Designing a minibinder for a DUF1508 domain

An arginine stands on a strand of this target, its positive charge close to exposed valine and leucine side chains, with more arginines nearby. The target is a DUF1508 domain-containing protein from Alphaproteobacteria, and the binder is a helical miniprotein of 90 residues. All structures here are computer models, and every effect on binding is predicted from them rather than measured.

Target sequence: MAAMTGVIRVCQEGRFRLYMADGRSELFILSRRAPLEPQDLEELARRKASVTVRCEDAPGRAARLAEDVTAAGTARR

Starting binder: SEEEKEELQFIIEYLFMMAMNGYEPKDSPAHKAYKEAKAIIAKGISEEQKAELRELAKKIRSEAKKEARKEGKSTSKVDSTYDKLMKLLA

In silico complex, binder last:
Amino acid sequence: MAAMTGVIRVCQEGRFRLYMADGRSELFILSRRAPLEPQDLEELARRKASVTVRCEDAPGRAARLAEDVTAAGTARR
Amino acid sequence: SEEEKEELQFIIEYLFMMAMNGYEPKDSPAHKAYKEAKAIIAKGISEEQKAELRELAKKIRSEAKKEARKEGKSTSKVDSTYDKLMKLLA
């Protein structure tokens, strides 16, 4: 299980690209096992929230499989 | 303009997202076309590059329509996204 942190700028029906601070971007598809719905991704993208994506490798595939997407940092306010 | 470049980048990626599925290989036709289009937009857009972007967008549209049909979905959102992109490249 790997984790990557960044911002989702574009998403469509569980498909998204994560843009990281170091200039990299990675392509993901939301797993059906993930504890969130595609509309939750759209909300995070709309807010330009920093998120952490937890994913599995997908050898031979264009996109990684995102098992979870959570807001990075503390939601204390 | 810089705003037009950002809008192009969003729309071409949105169109590409419609072509993706979980079984797509690393260098799928749609992904390759998207990467080429993104590189062109980053360099700046001449009239020659607009023609190239239109051809790349046609490839991505074709793949997105195939994916929509596989999923039993209407292709109308693909076409409307493509049309918006073509207006920006006019």

In the starting model, the binder's first helix lies across the target's strands. The loop after that helix meets the target loop spanning Gly60 to Ala62, while the third helix and the loop following it approach target Glu13 and Arg15. Each variant is made from the current lead, the best design so far, and compared with it. All changes are to the binder.

1. What do p.Met18Gln and p.Tyr23Arg do to the starting design? Result: The pair is predicted to weaken binding greatly, and neither change is kept. Binder Met18, in the first helix, rests against target Gln12, and binder Tyr23, in the next loop, just grazes target Arg61. The variant cannot be placed reliably, so its contacts are unknown. A more polar side chain at 18 or a positive charge near target Arg61 could be responsible.

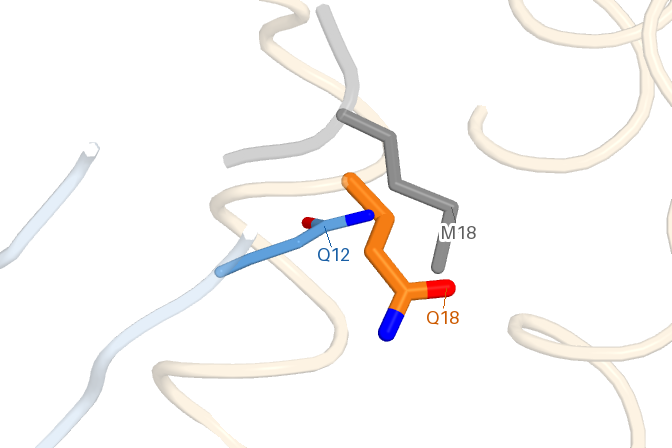
The p.Met18Gln change beside target Gln12, with the old side chain in gray, the new one in orange and the target in blue. Throughout, dashed lines are the polar contacts of just the one model drawn; a bond that most other predictions lack is treated as absent in the text.

2. How does that loop respond to p.Tyr23Trp with p.Glu24Arg? Result: Binding is predicted to weaken, so the starting design remains the current lead. Binder Glu24 lies against target Ala62, their backbones joined by a hydrogen bond, next to binder Tyr23's faint contact with target Arg61. No dependable arrangement emerges afterward. The larger ring may disturb the loop, or the charge reversal may suit this arginine-rich surface poorly.

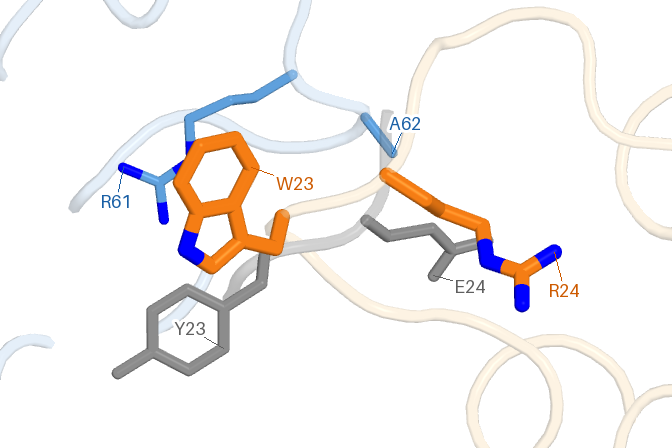
The p.Tyr23Trp and p.Glu24Arg changes with target Arg61 and Ala62.

3. What happens with p.Gly22Arg, in the same loop? Result: This change is predicted to strengthen binding, and the variant becomes the current lead. The glycine offers a backbone hydrogen bond to target Arg61. The arginine instead leans on target Ile29, although it sits near the like charge of target Arg32. Arginine has a long hydrocarbon stem, and the added packing plausibly outweighs the repulsion.

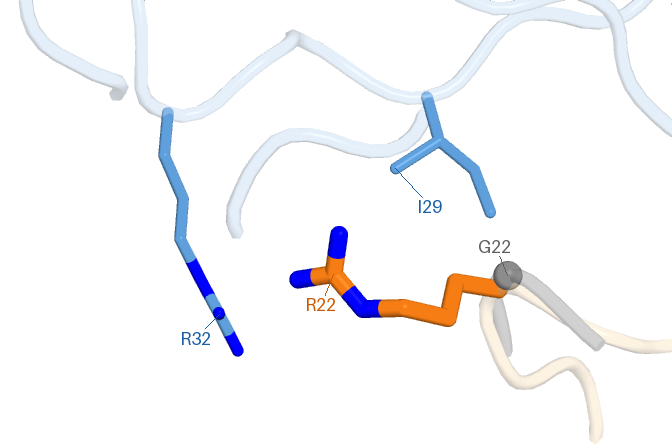
The p.Gly22Arg change with target Ile29 and Arg32.

4. What follows from p.Tyr14Leu and p.Met17Leu in the first helix? Result: Together they are predicted to weaken binding and are dropped. Binder Tyr14 touches target Val10 and Gln12, whereas leucine reaches only Val10. Binder Met17 spans target Val10, Cys11, Gln12, Arg15, Phe16 and Arg17. Leucine keeps its backbone hydrogen bond to target Arg15 but loses Phe16 and Arg17, and binder Lys26 stops pressing on target Gly60. The shorter side chains probably cover the strands less fully.

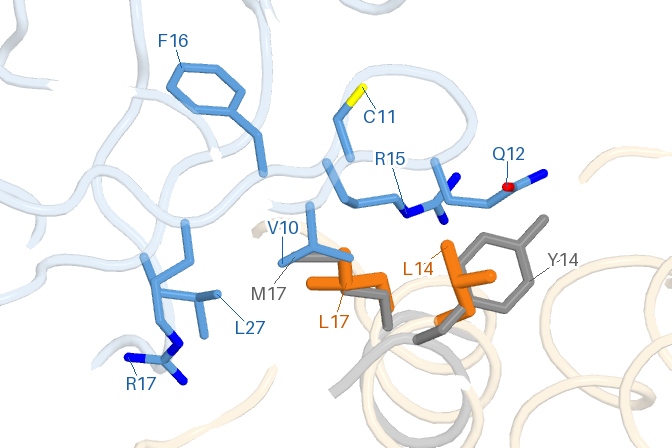
The p.Tyr14Leu and p.Met17Leu changes with target Val10, Gln12, Arg15, Phe16 and Arg17.

5. How do p.Tyr34Trp and p.Lys73Arg fare? Result: They are predicted to weaken binding sharply, leaving the current lead in place. Binder Tyr34, in the second helix, hydrogen bonds to target Arg17, and binder Lys73, in a loop, forms a salt bridge with target Glu13. The variant's position is too uncertain to read contacts from. Tryptophan lacks tyrosine's hydroxyl, and arginine keeps lysine's charge in a different shape, so either could matter.

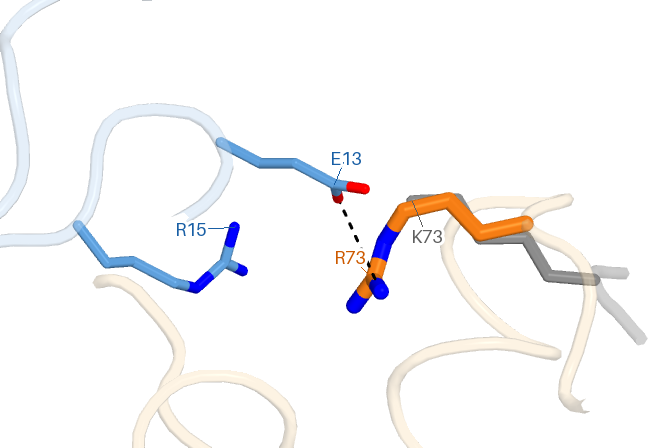
The p.Lys73Arg change with target Glu13 and Arg15.

6. What does p.Met18Leu do alone? Result: It is predicted to weaken binding, so methionine stays. Both side chains sit against target Gln12, and the variant even adds hydrogen bonds from binder Tyr14 to target Gln12 and from binder Arg22 to the backbone of target Leu30. The contacts do not explain the loss.

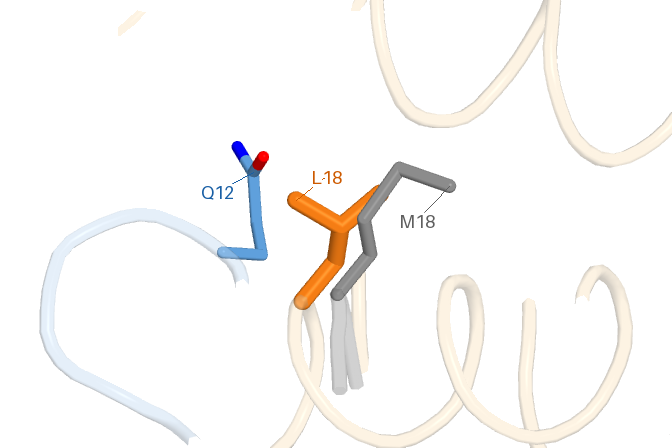
The p.Met18Leu change with target Gln12.

7. How does the first helix take p.Glu13Tyr with p.Tyr14Leu? Result: Binding is predicted to weaken markedly, and both are discarded. Binder Glu13 touches target Val10, forms a salt bridge with target Arg17 and hydrogen bonds to target Tyr19, while binder Tyr14 covers target Val10 and Gln12. Modelling finds no trustworthy fit for the variant. Replacing an acid with a bulky ring may be costly, though Leu14 also appears in the unsuccessful variant 4.

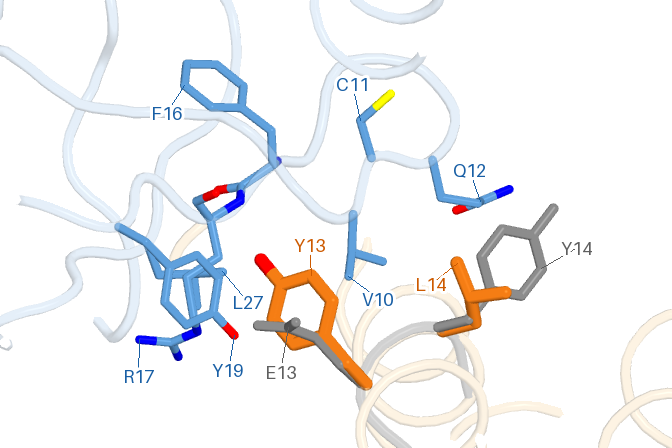
The p.Glu13Tyr and p.Tyr14Leu changes laid onto the earlier design's pose, with target Val10, Gln12, Arg17 and Tyr19.

8. What is the effect of p.Met17Phe? Result: Predicted binding stays about the same, and the change is not adopted here. Like methionine, the ring contacts target Val10, Cys11, Gln12, Arg15 and Phe16. It gains target Leu27 but gives up target Arg17 and the backbone hydrogen bond to target Arg15. Binder Arg22 also picks up contact with target Arg32 and a hydrogen bond to the backbone of target Leu30. The gains and losses appear to cancel.

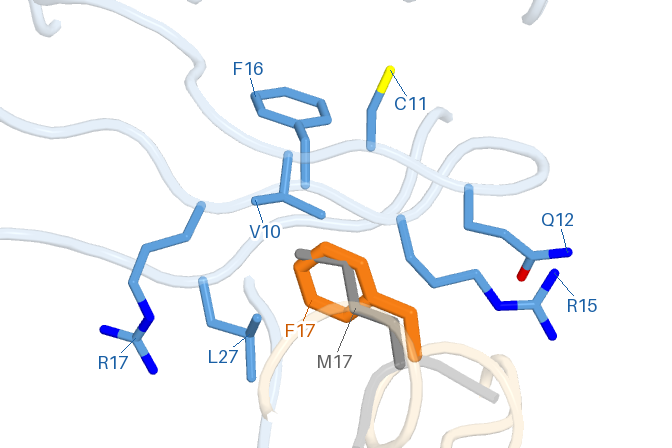
The p.Met17Phe change with target Val10, Gln12, Arg15, Arg17 and Leu27.

9. What comes of adding acids through p.Phe16Glu and p.Lys73Glu? Result: The combination is predicted to weaken binding greatly and is set aside. Binder position 16, in the first helix, trades packing against target Leu27 for a salt bridge with target Arg17. Binder position 73 now pairs with target Arg15 and hydrogen bonds to target Gln12, but faces a like charge in its former partner, target Glu13. Packing shifts elsewhere too, with gains at binder Phe10, Met17 and Lys26 and losses at binder Glu13, Tyr14 and Met20. The new salt bridges seemingly cannot repay the repulsion and lost hydrophobic contact.

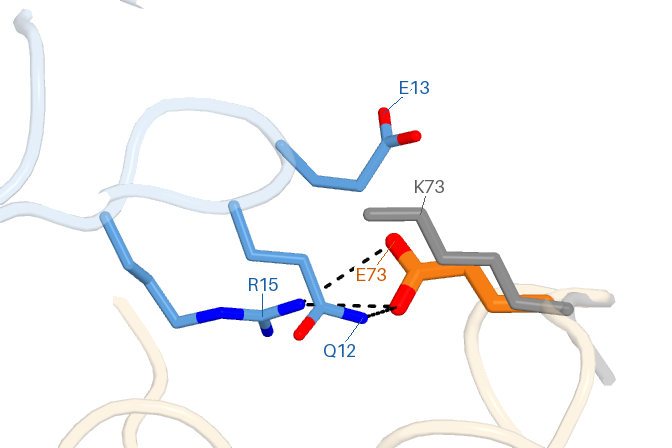
The p.Lys73Glu change with target Gln12, Glu13 and Arg15, the old binder laid onto the new pose.

10. What happens when p.Glu13Asp accompanies p.Met17Phe? Result: This pair is predicted to strengthen binding greatly, and both changes join Arg22 in the current lead. Binder Asp13 keeps the contact with target Val10 and the hydrogen bond to target Tyr19, but lets go of target Arg17. Binder Phe17 now reaches that arginine as well as everything it touches in variant 8. Binder Arg22 repeats its gains from that variant, and binder Tyr14 hydrogen bonds to target Gln12, while binder Met18 leaves Gln12 and binder Glu71 loses its salt bridge to target Arg15. Since Phe17 alone is neutral, the shorter acid makes the difference in this setting, perhaps by freeing target Arg17 to meet the ring. Asp13 is not tested without Phe17.

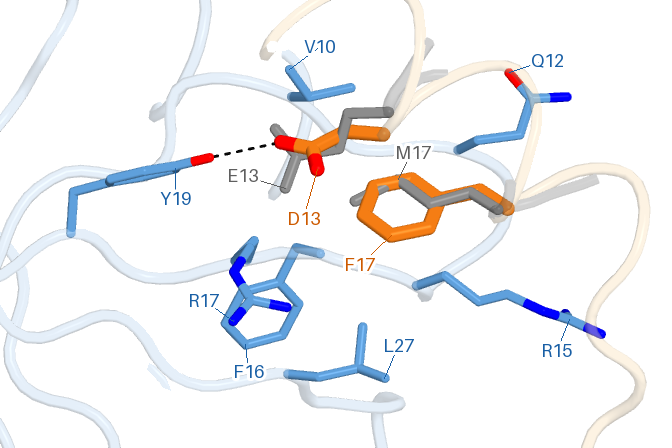
The p.Glu13Asp and p.Met17Phe changes with target Val10, Arg17, Tyr19 and Leu27.

11. What about p.Asp13Glu and p.Phe17Trp at the same positions? Result: Binding is predicted to weaken severely, so Asp13 and Phe17 remain. In the current lead, the aspartate bonds to target Tyr19 and the phenylalanine spreads over the strands, but the variant has no reliable placement. Both replacements are larger, which suggests crowding, and the return to glutamate undoes the shortening favored in variant 10.

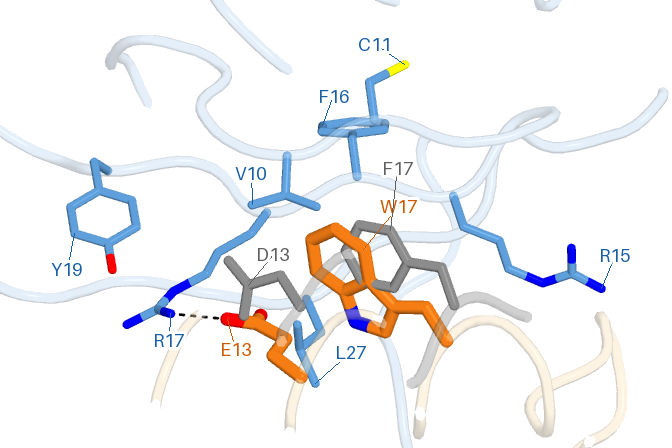
The p.Asp13Glu and p.Phe17Trp changes with target Val10, Arg15, Arg17, Tyr19 and Leu27.

12. How do p.Glu6Asp and p.Phe10Leu affect the early turns of the first helix? Result: They are predicted to strengthen binding substantially, and the current lead takes on both. Binder Glu6 only brushes target Arg9, whereas Asp6 forms a salt bridge with it. Binder Phe10 lies on target Val10, while Leu10 settles against target Arg9 and Tyr19. Binder Met18 also regains target Gln12. The smaller side chains may seat the helix better, although their separate contributions are unknown.

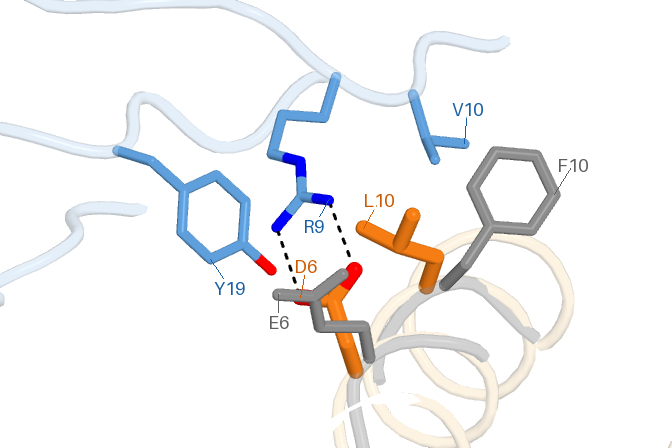
The p.Glu6Asp and p.Phe10Leu changes with target Arg9, Val10 and Tyr19.

13. What do p.Asp13Asn and p.Tyr34Leu do together? Result: They are predicted to weaken binding by a wide margin and go no further. Beforehand, binder Asp13 hydrogen bonds to target Tyr19 and binder Tyr34 to target Arg17. Afterward the complex is too uncertain to interpret. Losing a negative charge, a hydroxyl or both probably leaves this polar patch less well matched.

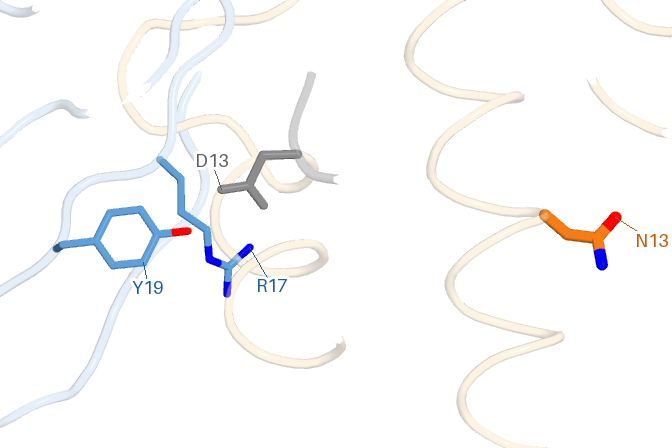
The p.Asp13Asn change laid onto the earlier design's pose, with target Arg17 and Tyr19.

14. How does p.Lys26Phe play out in the loop after the first helix? Result: The ring is predicted to weaken binding, and lysine is retained. Either residue makes a backbone-to-backbone hydrogen bond with target Gly60 and nestles against target Gly60 and Arg61. These matching contacts leave the decline unexplained.

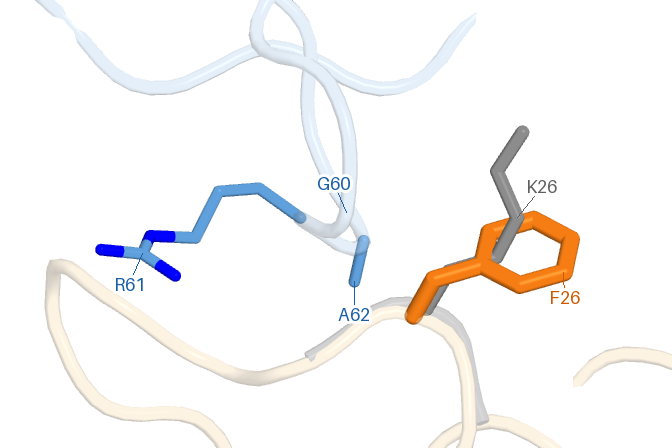
The p.Lys26Phe change with target Gly60, Arg61 and Ala62.

15. What happens with two amides, p.Asp6Asn and p.Phe17Gln? Result: Binding is predicted to weaken greatly, and the current lead stands. Binder Asn6 loses the salt bridge to target Arg9 and finds no lasting partner. Binder Gln17 retains only target Val10 and Arg15 from the ring's broad footprint. Hydrogen bonds from binder Tyr14 and Arg22 disappear, as does binder Met18's packing. New salt bridges, from binder Asp13 to target Arg17 and binder Glu71 to target Arg15, apparently fail to compensate.

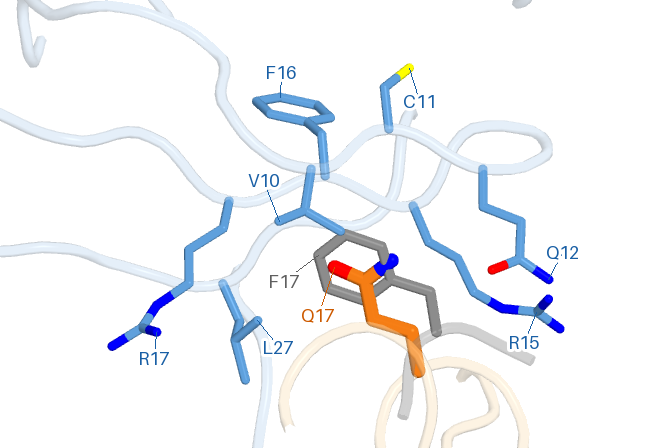
The p.Phe17Gln change with target Val10, Gln12, Arg15, Arg17 and Leu27.

16. What does p.Lys26Leu do? Result: It is predicted to leave binding essentially unchanged and is not carried forward. Leucine preserves lysine's backbone hydrogen bond to target Gly60 and its contact with target Gly60 and Arg61. The positive charge therefore seems dispensable, which hints that phenylalanine's trouble here lies in its size or shape.

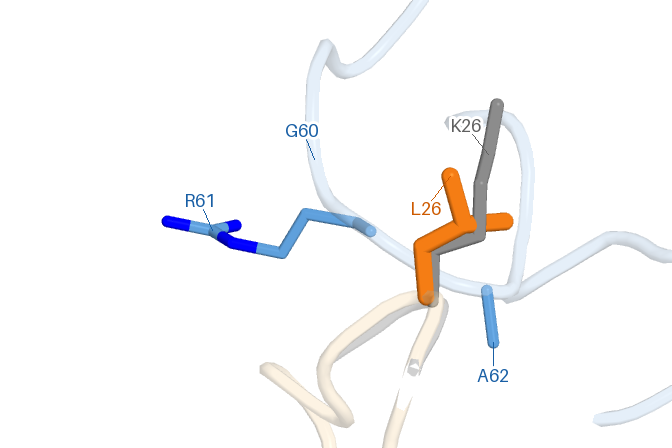
The p.Lys26Leu change with target Gly60, Arg61 and Ala62.

The best design overall is variant 12, which carries p.Glu6Asp, p.Phe10Leu, p.Glu13Asp, p.Met17Phe and p.Gly22Arg. Its interface is modelled with confidence, and it is predicted to bind far more strongly than the starting design.

Final binder: SEEEKDELQLIIDYLFFMAMNRYEPKDSPAHKAYKEAKAIIAKGISEEQKAELRELAKKIRSEAKKEARKEGKSTSKVDSTYDKLMKLLA

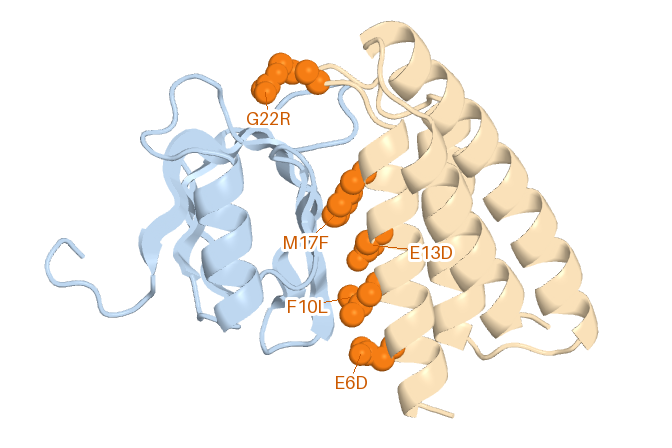
The whole final complex, with the target in pale blue, the binder in pale orange and side chains that differ from the start as orange spheres.

What does this target want from a binder? The predictions favor a first helix that covers the target's strands, centered on a broad hydrophobic side chain at binder position 17. Phenylalanine does best there when paired with aspartate at 13, which bonds to target Tyr19. They also favor binder Asp6 and Leu10 as a pair beside target Arg9. Around this core, the best model keeps binder Tyr14 and Met18 on target Gln12, binder Phe16 on target Leu27, binder Tyr34 bonded to target Arg17 and binder Lys73 paired with target Glu13.

In the loop after the first helix, the predictions favor arginine at binder position 22, lying against target Ile29. Binder positions 24 and 26 hold the target's loop through backbone hydrogen bonds, and 26 accepts lysine or leucine more readily than phenylalanine.

The predictions argue against leucine at binder position 18 and, on the less direct evidence of paired changes, against leucine, glutamine or tryptophan at 17, losing the acid at 6 or 13, and replacing the tyrosines at 14, 23 and 34. Despite the target's many arginines, extra salt bridges do not guarantee stronger predicted binding. Acids are favored where they fit and leave the hydrophobic packing intact.